The target is Stage 0 sporulation protein A homolog from Ruminococcus, or possibly one domain of it.

Target sequence: MRIAICDDEKSYIEKIKKDIKSFQTHENEFEFSEFESGEEFIAEFSNDKYDLLILDIEMKDLNGLQTAEFIRQLDKNVILIFMTGYDKFVYQGYEVKAFRYILKNQPEPIYLKQLSDTIQEYYRNKKYIKVVDNDIEKELLTVDILYIEVYSHQIVIHTFNKEYYQKGKLSDYEKMLEECLFVRSDKSVLINITNIDYIKKNQVFMKNGKILYVSRNHLEKITKAFLKFSRNRWG

Starting minibinder: NRERRREILRELREIIDRLLSQLYRLAKLISNIDDGEVRERYQEDLREIQSVLARFAKIYKSLKKEFKRLEEEEQ

Structure prediction before any mutation:
């Protein structure tokens, strides 16, 4: 994971690096690029150079909105975090897709959780499972999966594009996808929370327009998971 | 001498701010080019202007550090 940190205080850059390194596992690696001024960062920025940007928008020499627009004109995919003492962008700047705010002066457990959740989301979007399609083994990104069900003694993996028929048990997929925000709605269905559009009554509306009917017993569990996921992304 | 040092840093800051403004404007104009091949061709010009910004940023950072050191020695 390639991480750029831009803050005019070197000690704060070192703190952020230390905090991010504390989330390291045997399956993730972090590469850091450090910038002590906005102009140094802007001079080096290009498409597909970083996976995560952490910018201090309180630097007087950096217009946060113009910087965010510049970043998105060059790279639509990079995750952008603004670090600030105040929420200065409440009224101005939602023309730039997919950025977050982290308040510098909030309690450390909340700060660390926000930072950890961002890193976990990045790695979750890179996870895949192996499927067989017409006797050809393929890798299927978990974020492309809408839901998995048992039908006629087969596992059916529903995606945005097509269905994949597999052998096995739903419980094996539930364990494999435990960290990928899949929730079991009954004995025969696993739902990907990240691909729910909205929930109305006992109906779960998926982002592709598909409607899943769930029992009242499972609806509460799915609704809680969906609300928790939505709150953690944007507050 | 201190006032002259501050004036040099102020003038460099203004040059950097103008370069940033022009860089943002150019990036926006290039992004509005509807033909992808033409748009990509002018991305190299954008990178060249970014390299000029890098040069001024380096000069500013180096002089700011040197002037701070001199002020500490003069106390």
């Amino acid at each position: 994971m390639r991480i750029a940190i831009c803050d005019d205080e070197k000690s704060y850059i070192e703190k952020i690096k230390k905090d991010i390194k504390s989330f390291q596992t045997h399956e993730n690696e972090f590469e850091f690029s450090e910038f002590e001024s906005g102009e140094e960062f802007i001079a080096e920025f290009s498409n597909d150079k970083y996976d995560l940007l952490i910018l201090d928008i309180e630097m007087k020499d950096l217009n946060g909105l113009q910087t965010a627009e510049f970043i998105r004109q060059l790279d639509k995919n990079v995750i952008l975090i603004f670090m600030t003492g105040y929420d200065k962008f409440v009224y101005q700047g939602y023309e730039v897709k997919a950025f977050r705010y982290i308040l510098k002066n909030q309690p450390e457990p909340i700060y660390l959780k926000q930072l950890s959740d961002t890193i976990q989301e990045y790695y979750r979007n890179k996870k895949y499972i192996k499927v067989v399609d017409n006797d050809i083994e393929k890798e299927l990104l978990t974020v492309d999966i809408l839901y998995i069900e048992v039908y006629s003694h087969q596992i059916v993996i529903h995606t945005f594009n097509k269905e994949y028929y597999q052998k096995g048990k739903l419980s094996d997929y539930e364990k494999m996808l435990e960290e990928c925000l899949f929730v079991r709605s009954d004995k025969s269905v696993l739902i990907n929370i990240t691909n729910i559009d909205y929930i109305k009554k006992n109906q779960v509306f998926m982002k592709n327009g598909k409607i899943l009917y769930v029992s009242r017993n499972h609806l509460e569990k799915i609704t809680k998971a969906f609300l928790k996921f939505s709150r953690n992304r944007w507050g | 001498n201190r006032e002259r040092r501050r004036e040099i840093l102020r003038e460099l800051r203004e040059i950097i701010d103008r370069l940033l403004s022009q860089l943002y404007r150019l990036a926006k104009l290039i992004s509005n080019i509807d033909d992808g091949e033409v748009r990509e061709r002018y991305q190299e010009d954008l990178r060249e202007i970014q390299s000029v910004l890098a040069r001024f940023a380096k000069i500013y950072k180096s002089l700011k550090k040197e002037f701070k050191r001199l002020e500490e020695e003069e106390q």

All structures and binding effects described here come from computer prediction, and none from laboratory measurement.

Do the binder mutations K28T and Q50W, made together, do anything to binding?

Result: Yes, they are predicted to weaken it greatly. In the starting design, which is the first reference, K28 on helix 1 makes a backbone hydrogen bond to target Q73. Q50 on helix 2 hydrogen-bonds to the backbone of target I42 and F45 and rests against A43. The candidate has no reliable bound pose. Tryptophan may be too bulky here, but the paired mutations cannot be judged separately.

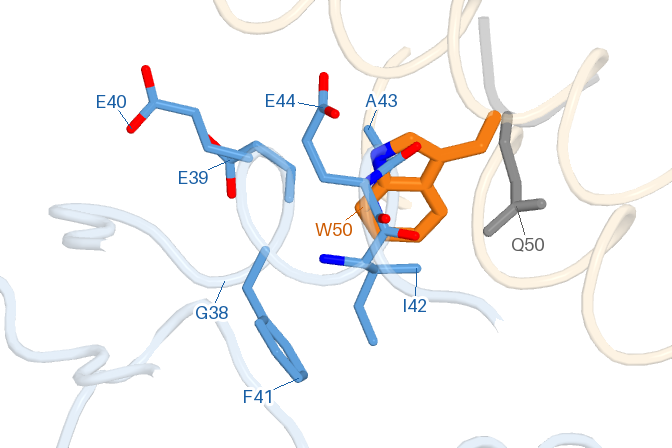
Q50W laid onto the reference pose near target I42 and A43, with the old side chain in gray, the new one in orange and target residues in blue. Only one of the repeated predictions is pictured each time, with dashes for its possible hydrogen bonds; a bond that most other predictions lack is treated as absent in the text.

Would R13D make this a weaker binder or a stronger one?

Result: Much weaker, the model predicts. R13, on binder helix 1, forms salt bridges with target E39 and D61. Aspartate puts a negative charge beside those acids, and the likely repulsion would explain why no dependable complex emerges.

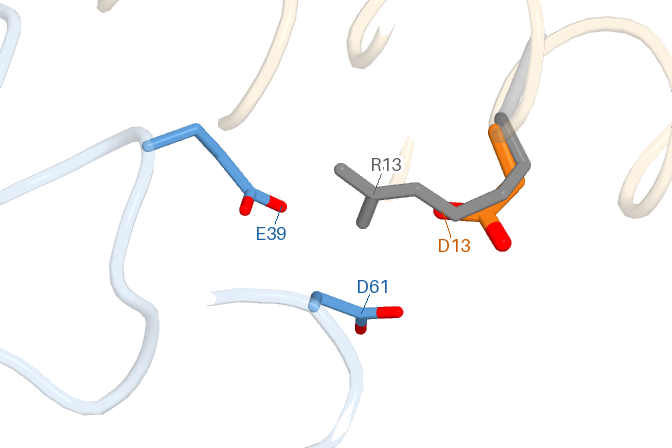
R13D overlaid on the reference pose, with target E39 and D61.

What is the expected affinity change for the K61L candidate?

Result: A large predicted decrease. K61, on binder helix 2, pairs with target E40. Leucine cannot form that salt bridge, and the model no longer places the binder with confidence. This acidic surface appears to need a positive partner.

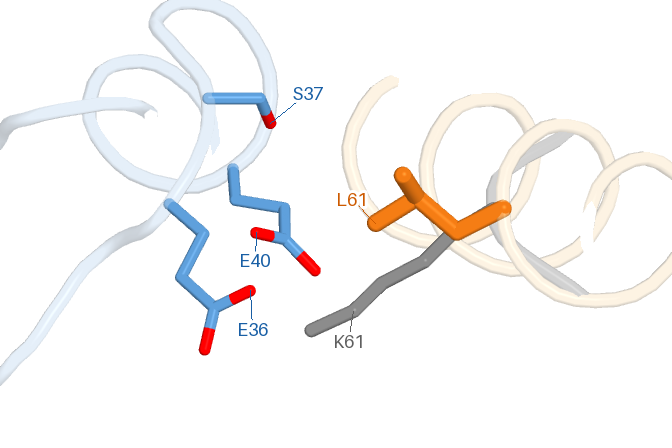
K61L overlaid on the reference pose, with target E36, S37 and E40.

Is binding gained or reduced with Q50Y?

Result: Sharply reduced in the prediction, with no trustworthy pose. This time binder Q50 changes alone. Its slender amide reaches the backbone of target I42 and F45, and a rigid aromatic ring probably can neither fit the same space nor reproduce those hydrogen bonds.

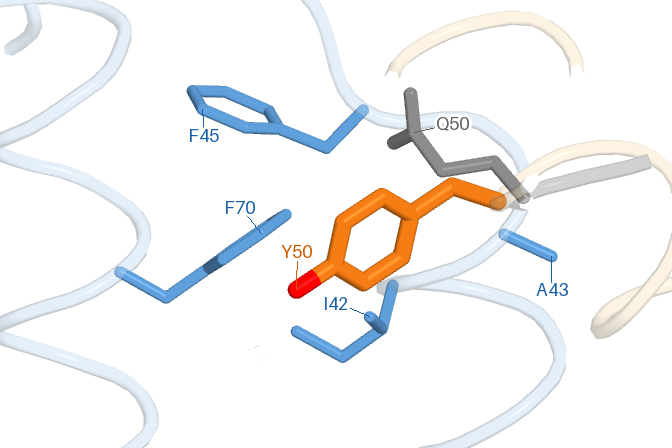
Q50Y overlaid on the reference pose, with target I42, A43, F45 and F70.

Could L23A boost affinity, or might it lower it?

Result: It is predicted to boost it. L23, on binder helix 1, lies against target F70, whereas alanine only grazes F70 and I42. Meanwhile, binder L46 on helix 2 gains contact with target L74. Trimming the side chain may let the helices settle better against this hydrophobic patch. The L23A design becomes the reference.

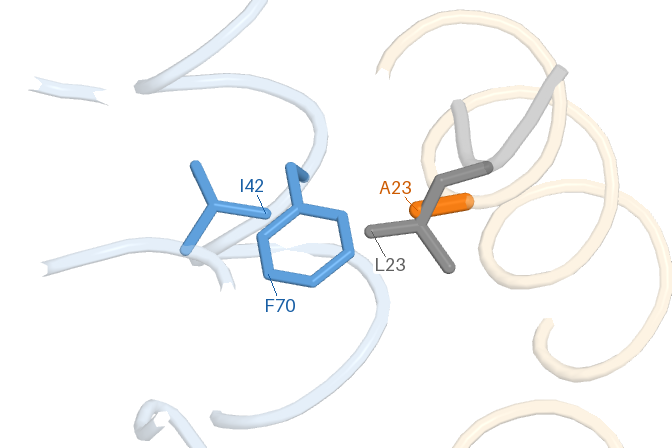
L23A with target I42 and F70.

Do I16L and A23D together have any effect on binding?

Result: Yes, a heavy loss is predicted, and no convincing pose remains. On binder helix 1, I16 leans on target E39, and A23 sits just within reach of target I42 and F70. Burying aspartate beside those nonpolar residues is plausibly costly, though the altered shape at position 16 could also contribute.

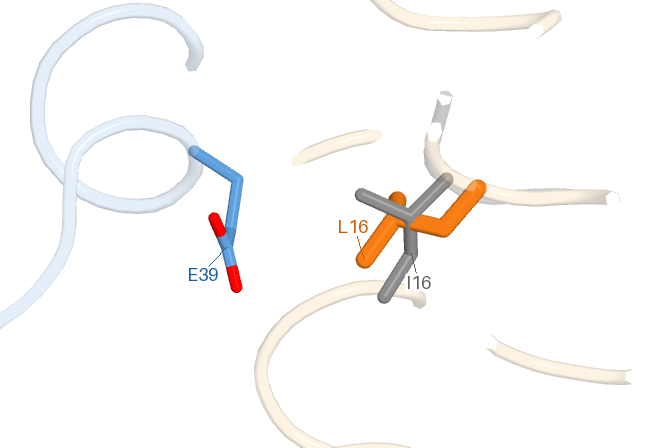
I16L overlaid on the reference pose, with target E39.

Would K28R make this a weaker binder or a stronger one?

Result: Neither, as predicted binding is about equivalent. Binder K28 touches target Q73 and makes a backbone hydrogen bond to it, while arginine forms a salt bridge with target E69 instead. One polar interaction seems to offset the other, and the reference keeps lysine.

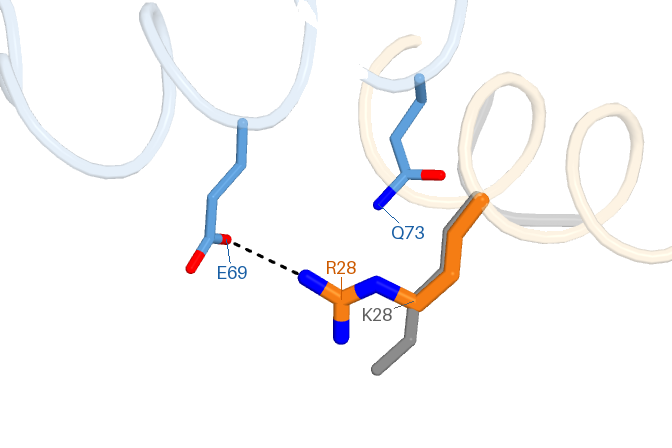
K28R with target E69 and Q73.

What affinity change is expected for Y24I combined with S31Q?

Result: A steep computed decrease. On binder helix 1, Y24 spans target I42, Q66 and F70, but isoleucine reaches only F70. Binder S31 sits against target Q73, whereas glutamine merely brushes Q73 and K76. The backbone hydrogen bond from binder K28 to Q73 also disappears. Losing the broad ring is a plausible cause, although neither mutation is tested alone.

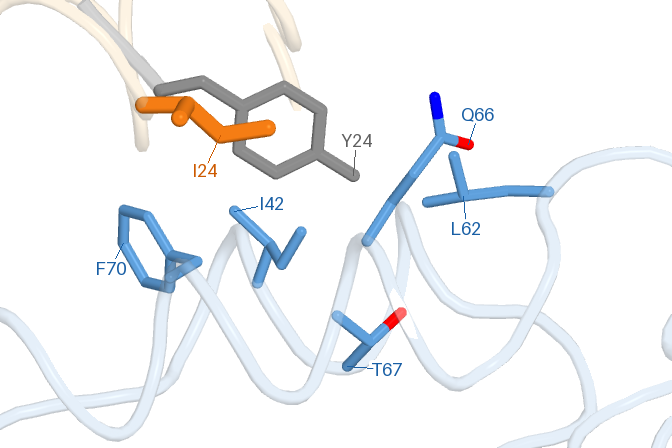
Y24I with target I42, L62, Q66, T67 and F70.

Is binding gained or reduced with A57E?

Result: Greatly reduced, according to the model, which finds no credible pose. A57, on binder helix 2, nestles against target E39, with E40 nearby. Glutamate adds both bulk and a like charge, and either could disrupt that close approach.

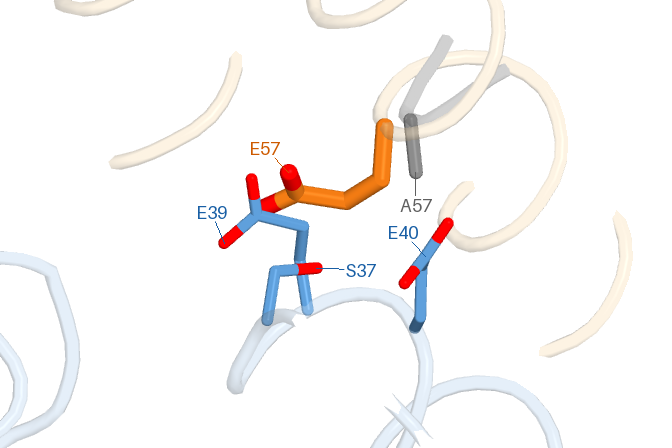
A57E overlaid on the reference pose, with target S37, E39 and E40.

Could A27S with Q50L raise affinity, or might the pair lower it?

Result: The pair is predicted to lower it drastically, leaving the binder's position uncertain. A27, on binder helix 1, contacts target F70, and serine brings a hydroxyl to that nonpolar ring. Leucine at binder position 50 is near glutamine in size, but its side chain cannot hydrogen-bond to the target backbone. That fits the Q50Y outcome, without clearing A27S of a share.

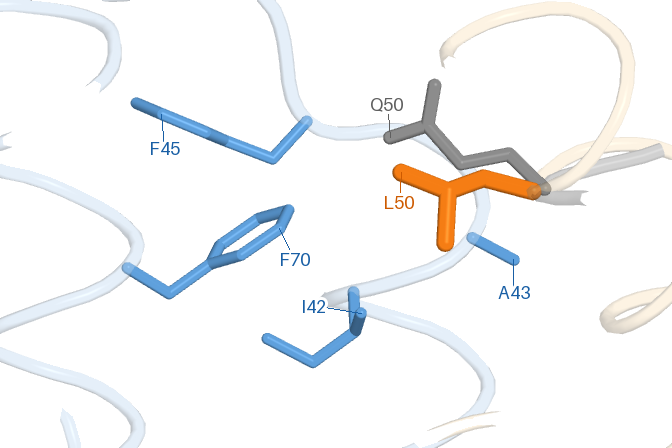
Q50L overlaid on the reference pose, with target I42, A43, F45 and F70.

Does L46Y do anything to binding?

Result: Yes, predicted binding falls a long way, and no well-defined complex forms. Binder L46 makes the contact with target L74 that appeared with L23A. Tyrosine is longer and has a polar tip, so it may crowd a spot that suits leucine.

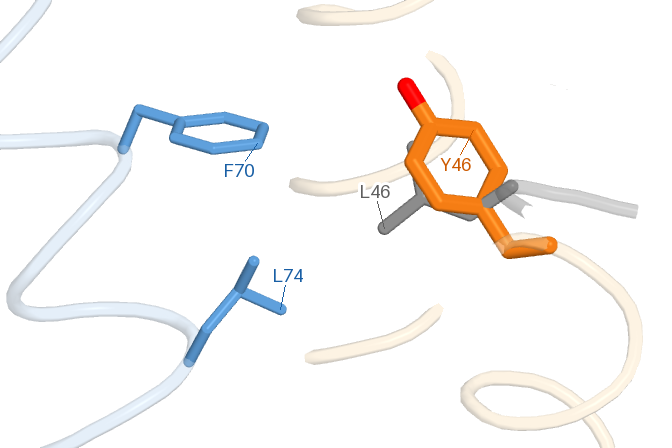
L46Y overlaid on the reference pose, with target F70 and L74.

Would R10A with Y24F make this a weaker binder or a stronger one?

Result: Stronger, by prediction. At position 10 on binder helix 1, neither arginine nor alanine has a stable target contact. F24 covers target I42, Q66 and F70 just as tyrosine does. Binder L20 gains contact with target L62, and binder S31 now hydrogen-bonds to target Q73. In exchange, binder K28 loses its backbone hydrogen bond to Q73, and binder L53 leaves target E39 and I42.

Dropping the hydroxyl may suit this largely nonpolar patch, but an indirect effect of R10A cannot be excluded. Both mutations join L23A in the new reference.

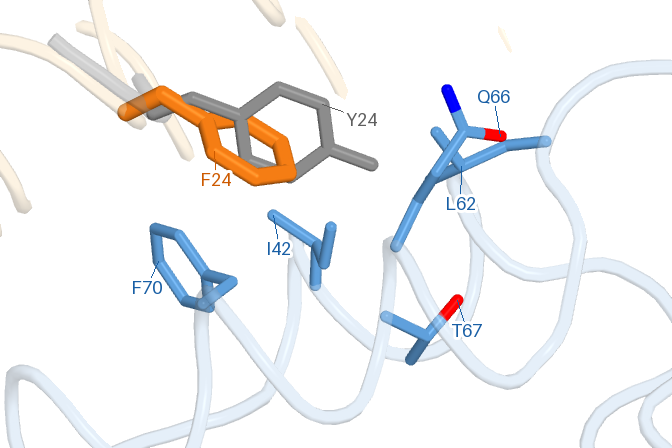
Y24F with target I42, L62, Q66, T67 and F70.

What is the expected affinity change for S31N?

Result: None to speak of in the prediction. Asparagine keeps binder S31's contact and hydrogen bond with target Q73 and adds a hydrogen bond to target K76. Binder K28 also settles against Q73. These additions bring no clear benefit, perhaps because water competes for such polar groups, so serine stays.

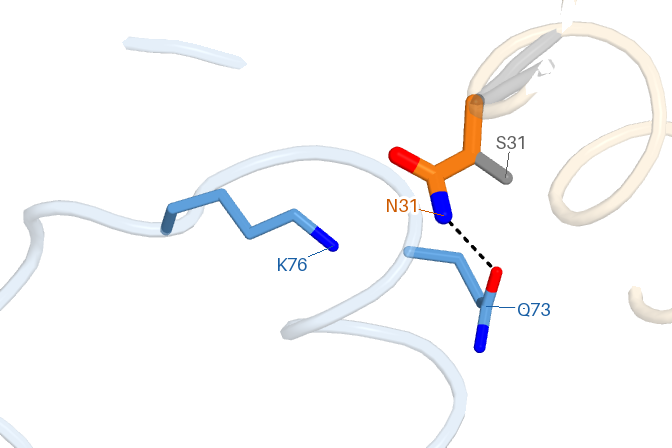
S31N with target Q73 and K76.

Is binding gained or reduced with K28R on the current reference?

Result: Neither, since modelled binding is essentially unchanged. Binder K28 now only skims target Q73, and arginine lies more fully against it, without the earlier salt bridge to target E69. Either long, basic side chain seems acceptable, and lysine is retained.

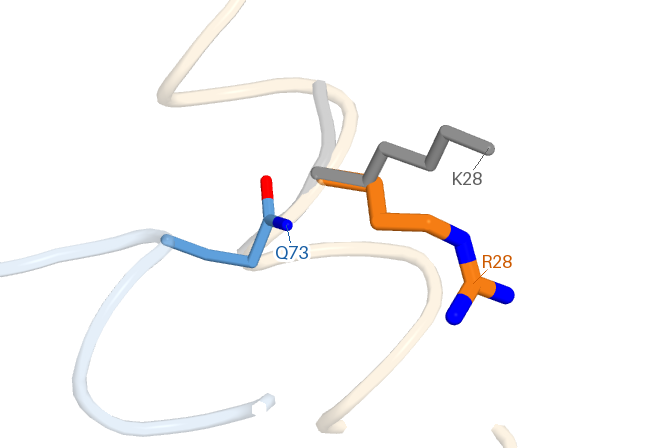
K28R with target Q73.

Could R13W with S31N boost affinity, or might they reduce it?

Result: They are predicted to reduce it. Tryptophan at binder position 13 still touches target E39 and D61 but gives up the salt bridges, and binder N31 now makes only glancing contact with target Q73 and K76. Binder K28 and Y60 gain contacts with target Q73 and D61, respectively. Binder F24 loses target Q66, A27 loses Q73, and L46 loses F70.

Because S31N alone is neutral on this reference, R13W is the likelier cause. Together with R13D, this suggests that the positive charge matters. The reference is unchanged.

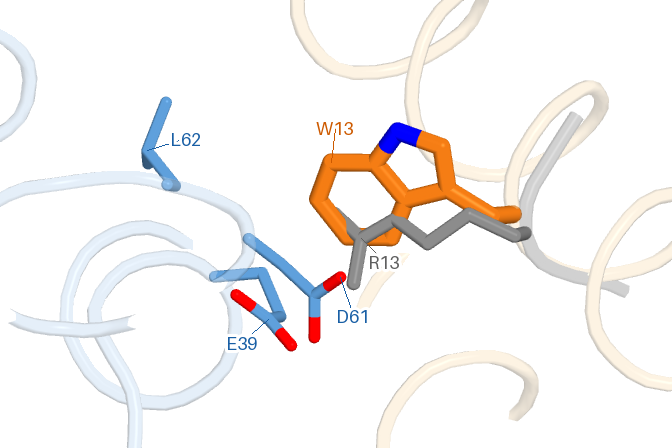
R13W with target E39, D61 and L62.

The best design overall carries R10A, L23A and Y24F. It is predicted to bind far better than the starting design, and its interface is modelled with confidence.

Final sequence: NRERRREILAELREIIDRLLSQAFRLAKLISNIDDGEVRERYQEDLREIQSVLARFAKIYKSLKKEFKRLEEEEQ

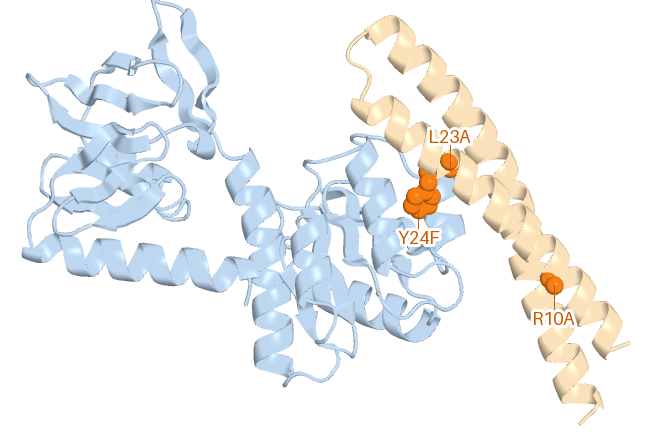
The final complex, with the target in pale blue, the binder in pale orange and the side chains that differ from the start as orange spheres.

Against this target, the predictions favor positive charges facing the acidic residues: binder R13 for target E39 and D61, and binder K61 for target E36 and E40. They also favor glutamine at binder position 50, where it hydrogen-bonds to the backbone of target I42 and F45.

The target's hydrophobic surface of I42, L62, F70 and L74 appears to want nonpolar side chains of well-matched size. The binder supplies an aromatic ring at 24, leucines at 20 and 46, and small alanines at 23 and 27, while its I16 and L53 rest on target E39 and A43. Near target Q73 there is more freedom, with lysine or arginine tolerated at binder position 28 and serine or asparagine at 31.

The predictions argue against acidic residues at binder positions 13 and 57, and probably 23. They also discourage removing the charge at 13 or 61, replacing Q50 with an aromatic or nonpolar residue, and enlarging L46 to tyrosine.